# Designing a minibinder against the helical face of a CBS domain protein

The surface we are covering belongs to a CBS domain-containing protein from unclassified Candidatus Altiarchaeales. A helix at the start of its chain lies alongside helices from the far end, presenting hydrophobic side chains bordered by charged ones.

Here is the target, possibly one domain of the full protein: MERDEFLEKVKRFYLVPAREIMSHDFPAVKRDEPIKKVIREISRQSVDHLWVVDSDNKAIGIVTEKDLLDGIKKPLFGEDIAWGALEIKSLLYRDVKTVEDMMTSRLFKCEPDTHLKEIVKLMVDNRIRHLPVIERGLPVGEITIDRIIKLVDKEFFD

And here is our starting binder, 90 residues with three helices: MTPKERERLETITALVAEYQRTVAELKRQVLSAEHIDQLLLRLLGFLQSQLRQIRARMRRDGIASDEDVDSVDFISLLISLAEQKVEANQ

In silico complex, binder last:
């Protein structure tokens, strides 16, 4: 393998701006929706997360499929559900759970001109897997770890 | 059983059924992401091998170009990103 060719690909790749790699999909729900709607929408749209937006369509949080699944799995570890345990979990889901109650509200963001190197560094440094692309205060797309992995795979294995 | 106790039991039973359907759907979606896990493992092995080779050349030559340093930094970030995804999947 030619070493200069590999480094050339790496250099071109880390300079690519967000607008060229982002998904234009921005799957979202409103902050006051019940959490069970999130579960339905994740299933319906076949996504692993939903952004949370306010009445002005500004991104204010995120809810992920894995966080929901971990919240379900941890109470059920290693045992069949007793009715008492189900009662506690049912109360958590029924009585208090809107999207806003369960979302991660600390959002990092990037702009359409942000380079991939900065994007990856932001995601690594802050341990985030989904990054909104914001233009003039409004979401125009998203970048996920899965999207970056697929693009890198295509670049180096196609 | 009082009417209130019956209503509570029926509510819990309905929530358990909805909960079980939701868990089954989430598990199906997690399993459909198995392809990305295979890409992650292949990519980690490849990037780590490339990084070792580049670092060996830099040690042998004694001088690293700015381009080599930038490329090493980015490859290291990609490895960290992939490792973060592997950790989150476990």
């Amino acid at each position: 393998m030619e070493r200069d060719e590999f480094l050339e690909k790496v250099k071109r790749f880390y300079l690519v701006p967000a607008r060229e790699i982002m998904s234009h999909d921005f799957p979202a729900v409103k902050r006051d929706e019940p959490i069970k709607k999130v579960i339905r929408e994740i299933s319906r749209q076949s996504v692993d997360h939903l952004w949370v937006v306010d009445s002005d369509n500004k991104a204010i949080g995120i809810v992920t499929e894995k966080d929901l699944l971990d919240g379900i799995k941890k109470p059920l570890f290693g045992e069949d559900i007793a009715w008492g345990a189900l009662e506690i979990k049912s109360l958590l889901y029924r009585d208090v759970k809107t999207v806003e109650d369960m979302m991660t509200s600390r959002l990092f963001k990037c702009e359409p001109d942000t380079h991939l190197k900065e994007i990856v560094k932001l995601m690594v440094d802050n341990r985030i897997r989904h990054l909104p692309v914001i233009e003039r205060g409004l979401p125009v797309g998203e970048i996920t770890i899965d999207r970056i992995i697929k693009l890198v795979d295509k670049e180096f294995f196609d | 059983m009082t009417p209130k106790e019956r209503e509570r039991l029926e509510t819990i039973t309905a929530l358990v059924a909805e909960y079980q359907r939701t868990v089954a759907e989430l598990k199906r979606q997690v399993l459909s992401a198995e392809h990305i896990d295979q890409l992650l493992l292949r990519l980690l092995g490849f990037l780590q091998s490339q990084l070792r080779q580049i670092r060996a050349r830099m040690r042998r030559d004694g001088i690293a170009s700015d381009e080599d340093v930038d490329s090493v930094d980015f490859i290291s970030l990609l490895i960290s990103l992939a490792e973060q995804k592997v950790e989150a999947n476990q």

Every structure and outcome here is a computer prediction, and nothing is measured. Each trial makes two mutations in the current lead and is compared with it. Mutated residues always belong to the binder.

## The central face and its borders

Trial 1 changes Arg42 to Trp and Phe74 to Thr, for a large predicted loss. Originally, Arg42 forms a salt bridge with target Asp153, while Phe74 nestles among target residues including Phe13, Tyr14 and Val120. The variant has no reliable placement, so we can only infer that losing the charge, the ring or both is costly.

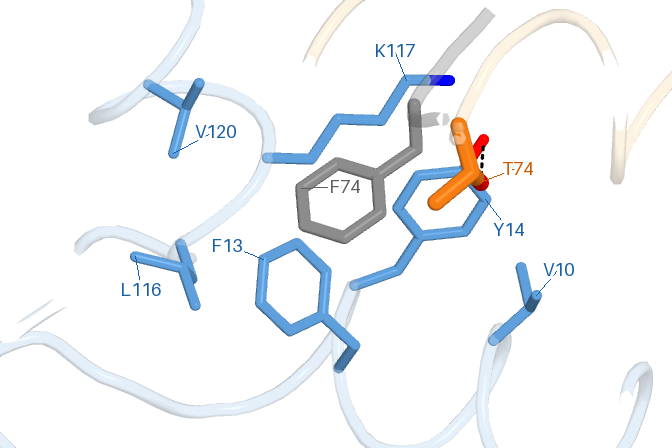
Phe74 to Thr near target Phe13, Tyr14 and Val120, with the old side chain gray, the new one orange and target residues blue. In every panel, a dashed line is a polar contact in that particular model; the discussion ignores those that don't recur across predictions.

Trial 2, Ile12 to Val with Asp70 to Glu, is predicted to be harmless. Val12 merely grazes target Ala85, and Glu70 trades a salt bridge with target Lys117 for a hydrogen bond to target Tyr14. We keep the starting design.

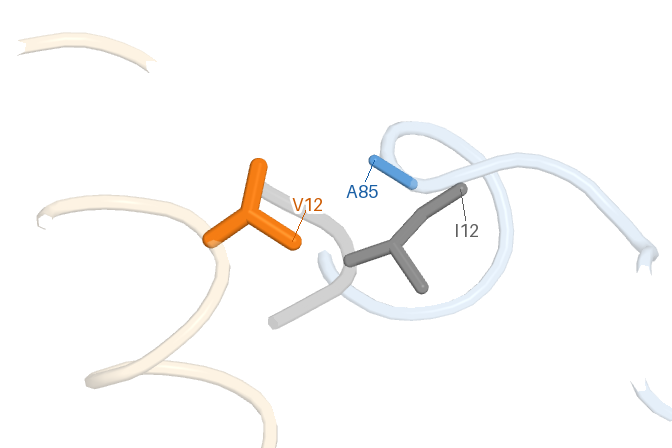
Ile12 to Val near target Ala85, with the old binder laid onto the new pose.

In trial 3, Phe46 becomes Met and Lys85 becomes Tyr, and the predicted effect is negative. Phe46 sits against target Phe6, Phe156 and Phe157, whereas Met reaches only Phe157. Tyr85 adds contact with target Arg129 but replaces the salt bridge to target Asp146 with a hydrogen bond. Either change could be responsible.

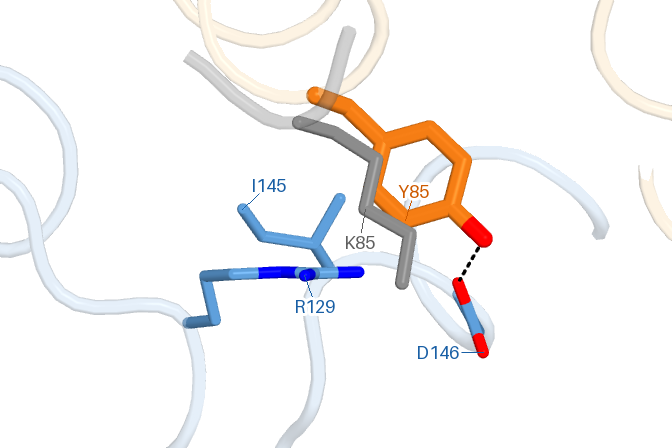
Lys85 to Tyr beside target Arg129, Ile145 and Asp146.

Trial 4 changes Ile36 to Pro and Gln84 to Met, for a large predicted gain. Pro36 gives up the isoleucine's contacts with target Asp146, Ile149 and Lys150. Met84 loses a hydrogen bond to the backbone of target Ile128, but lies against that residue, Arg127 and Ile145. A flexible, nonpolar chain plausibly suits this spot, though the binder also shifts and we cannot divide the credit. This pair enters the current lead.

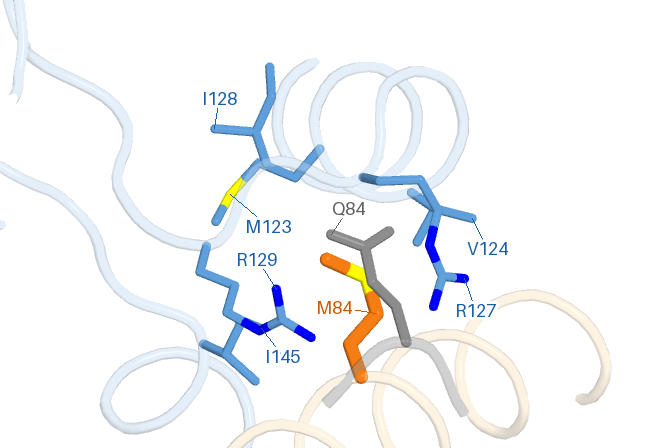
Gln84 to Met among target Arg127, Ile128 and Ile145.

## Along the binder's second and third helices

Trial 5, Arg57 to Asp with Leu77 to Trp, is expected to give a much weaker binder. Asp57 turns a like-charge encounter with target Arg3 into a salt bridge, which looks attractive. But where Leu77 brushes target Tyr14, Val120 and Val124, Trp rests on target Lys117 and Lys121. The binder moves, perhaps to accommodate that bulk, and its Leu39 loses target Ile149 and Lys150.

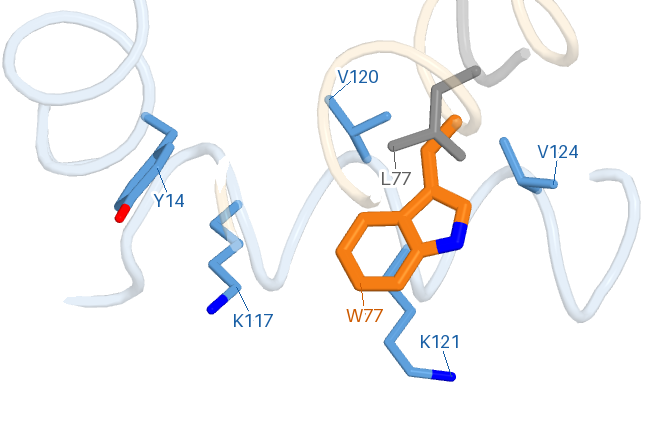
Leu77 to Trp near target Lys117, Val120 and Lys121.

For trial 6, Arg57 becomes Leu and Phe74 becomes Arg, and the predicted effect is strongly negative. No dependable pose emerges. In the current lead, Phe74 is surrounded by target Phe6, Val10, Phe13, Tyr14 and Phe156, probably a poor home for a charge, although Leu57 may contribute too.

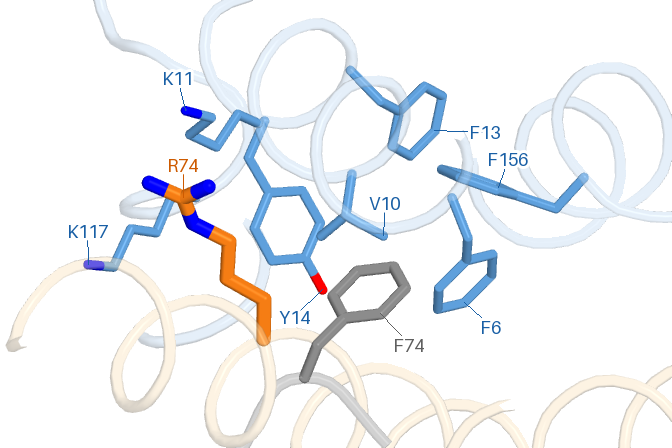
Phe74 to Arg near target Phe6, Val10, Phe13, Tyr14 and Phe156.

Trial 7 pairs Asp68 to Gly with Phe74 to Ile and is predicted to be very harmful. Ile74 is still hydrophobic, but no longer reaches target Phe13 or Phe156. Gly68 removes a salt bridge to target Arg3, and glycine also tends to loosen helices.

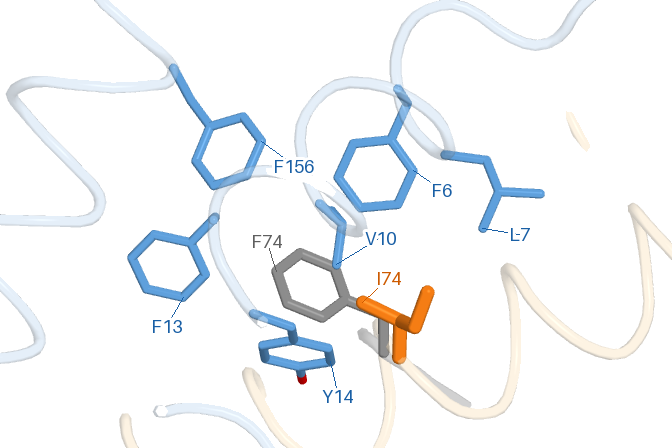
Phe74 to Ile near target Phe6, Val10, Phe13 and Tyr14.

With Arg42 to Lys and Leu78 to Glu, trial 8 brings a large predicted loss. Lysine keeps the charge, yet loses arginine's hold on target Asp153 and Phe157. Glu78 scarcely meets target Val152, which leucine covers, and the binder shifts. Burying a carboxylate is generally expensive, which may be part of the explanation.

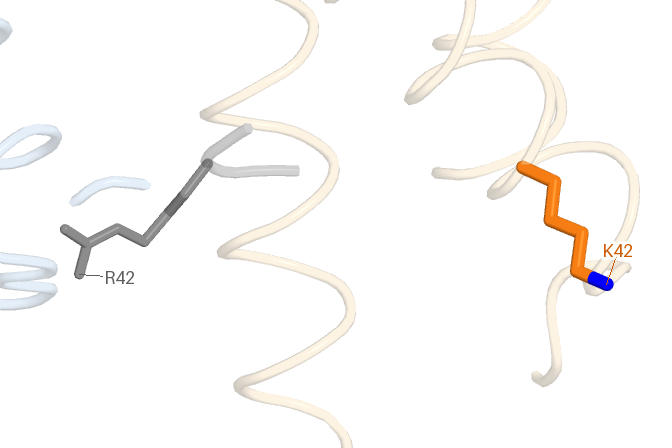
Arg42 to Lys, with the old binder laid onto the new pose and no target residue close enough to draw.

Trial 9 changes Leu81 to Gln and Met84 back to Gln, and we expect a far weaker binder. Both glutamines hydrogen-bond to target Arg129, and Gln81 also to target Asp146. But Leu81's packing on target Val120 and Val124 disappears, as does Met84's on target Ile128 and Ile145, and the pose moves. The new bonds apparently cannot replace that nonpolar contact.

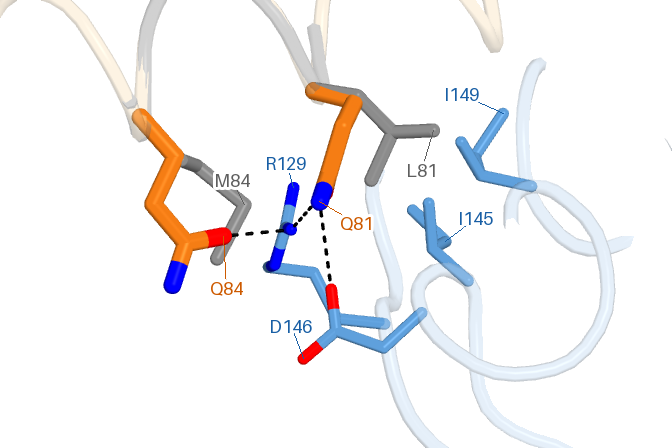
Leu81 to Gln and Met84 to Gln near target Arg129, Asp146 and Ile149, with the old binder laid onto the new pose.

## Around the target's first helix

Trial 10 combines Glu67 to Lys with Leu78 to Glu, for a heavy predicted loss. Glu67 lies against target Arg3 and Leu7, so lysine could be repelled by the arginine. The variant cannot be placed with confidence, however, and Glu78 is common to this loss and trial 8.

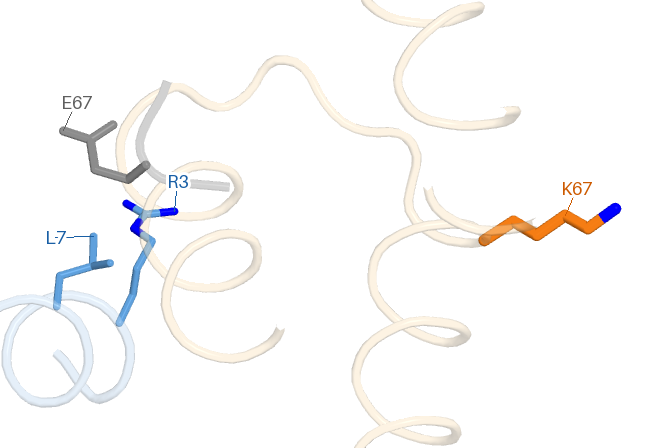
Glu67 to Lys near target Arg3 and Leu7, with the variant laid onto the earlier design's pose.

Trial 11, Asp70 to Glu with Ser71 to Ile, is predicted to be helpful. Both original residues only skim the target's first helix. Now Glu70 rests on target Leu7, and Ile71 fits against target Arg3, Phe6 and Leu7. Glu70 accompanied no change in trial 2, which points toward the isoleucine, though that test used an earlier design. Both mutations join the current lead.

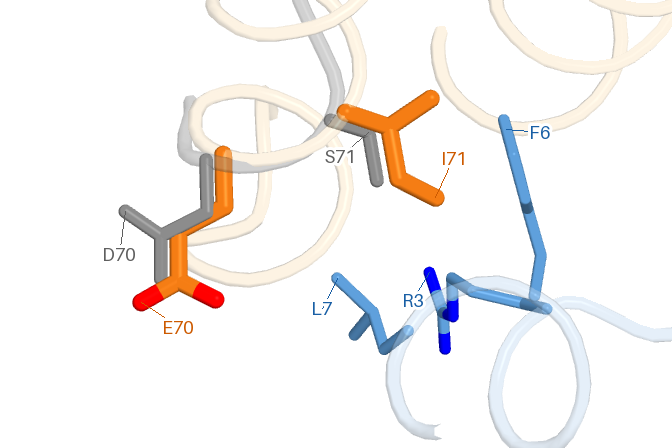
Ser71 to Ile and Asp70 to Glu against target Arg3, Phe6 and Leu7.

## The periphery and the hydrophobic center

In trial 12, Glu25 becomes Asp and Gln38 becomes Arg, and the predicted effect is neutral. Neither position holds a lasting contact with the target before or after, so this makes sense. The current lead stays.

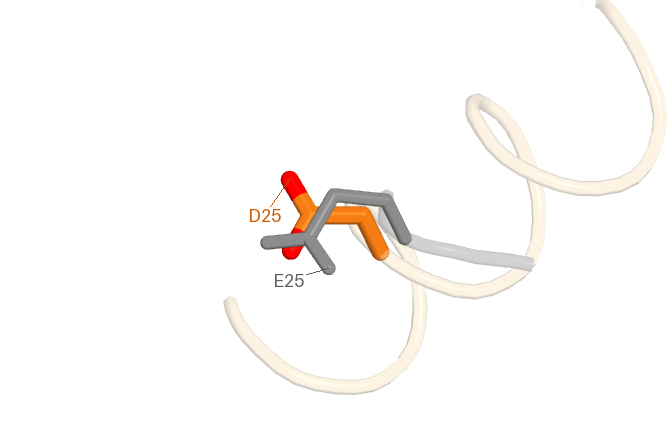
Glu25 to Asp, with no target residue close enough to draw.

Trial 13 changes Leu39 to Trp and Phe74 to His, and is predicted to be very harmful. Trp39 keeps target Lys150 and Asp153 but loses Ile149. His74 hydrogen-bonds to target Tyr14 while letting go of Phe6, Phe13 and Phe156. Its smaller, polar ring seems a poor substitute, though the tryptophan may share the blame.

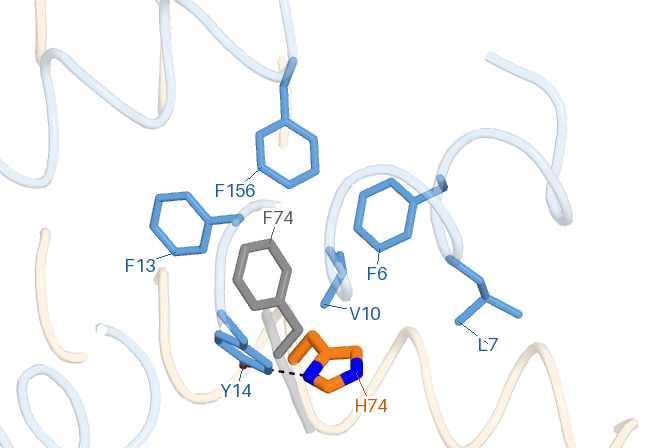
Phe74 to His near target Phe6, Val10, Phe13 and Tyr14.

Trial 14, Ile71 to Val with Met84 to Tyr, gives a predicted loss. The shorter Val71 keeps target Phe6 but loses Arg3 and Leu7. Tyr84 retains methionine's contacts and adds hydrogen bonds to the target backbone from Arg127 to Arg129, while binder Leu81 comes off target Val124. The lost packing may outweigh those bonds.

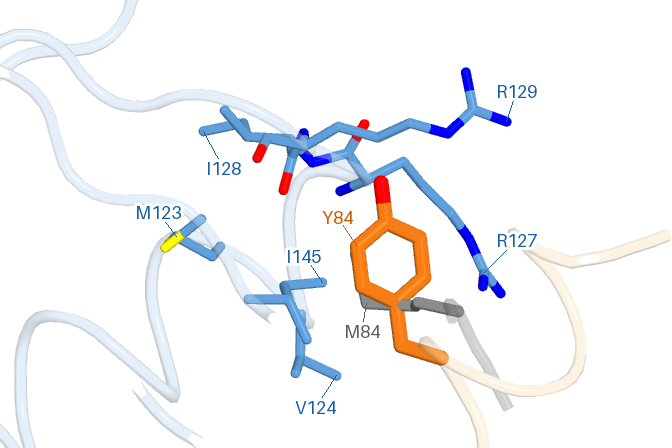
Met84 to Tyr beside target Val124, Arg127, Ile128, Arg129 and Ile145.

Changing Gln53 to Lys and Glu67 to Gln in trial 15 is predicted to be harmless. Lys53 loses only a faint touch on target Met1. Gln67 keeps target Arg3 and Leu7 and hydrogen-bonds to target Asp4, so a negative charge seems dispensable here. Neither mutation is kept.

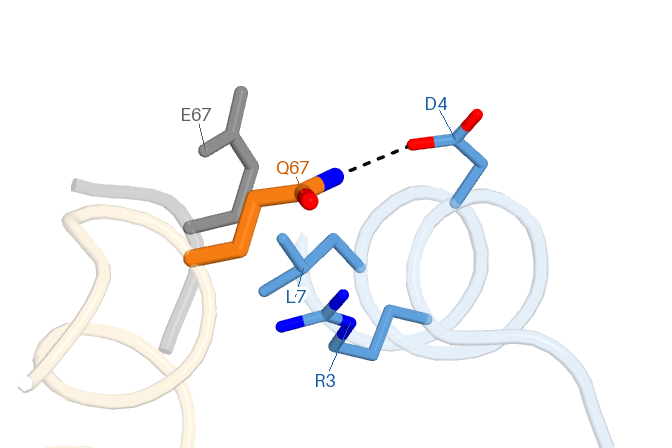
Glu67 to Gln near target Arg3, Asp4 and Leu7.

Trial 16 takes Gln53 to Lys and Leu78 to Phe, with no predicted gain or loss. Lys53, like the glutamine, just brushes target Met1. Phe78 extends beyond target Val152 to Phe13 and Ile148, but binder Leu81 loses target Val120, perhaps offsetting that. The current lead stands.

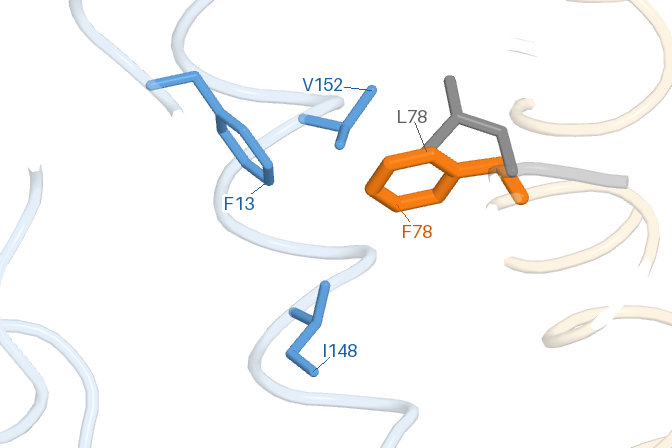
Leu78 to Phe among target Phe13, Ile148 and Val152.

## What this target wants

The best design comes from trial 11 and carries Pro36, Glu70, Ile71 and Met84. It is expected to be a much stronger binder than the start, and its modelled interface is confident.

Here is its sequence: MTPKERERLETITALVAEYQRTVAELKRQVLSAEHPDQLLLRLLGFLQSQLRQIRARMRRDGIASDEDVEIVDFISLLISLAEMKVEANQ

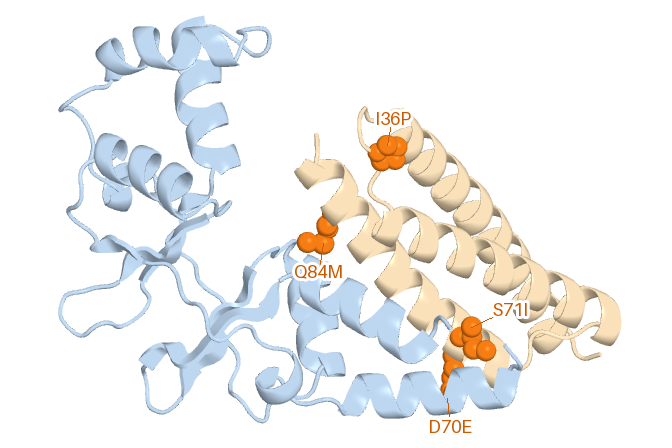
The final complex, with the target pale blue, the binder pale orange and side chains that differ from the start as orange spheres.

Because mutations come in pairs, our advice for single positions is inference. The predictions favor a hydrophobic stripe along the binder's third helix: Ile71 against the target's first helix, Phe74 in its aromatic cluster, Leu or Phe at 78 over target Val152, Leu81 on target Val120 and Val124, and Met84 beside target Ile128 and Ile145.

On the binder's second helix, they favor keeping Leu39 on target Ile149 and Phe46 among the target's phenylalanines. Around the rim, binder Arg42, Asp68, Lys85 and Glu87 pair with target Asp153, Arg3, Asp146 and Arg127, respectively.

The predictions argue against replacing binder Phe74, putting a charge at 78, or crowding 39 or 77 with tryptophan. Above all, they disfavor giving up nonpolar packing on this target in exchange for extra hydrogen bonds.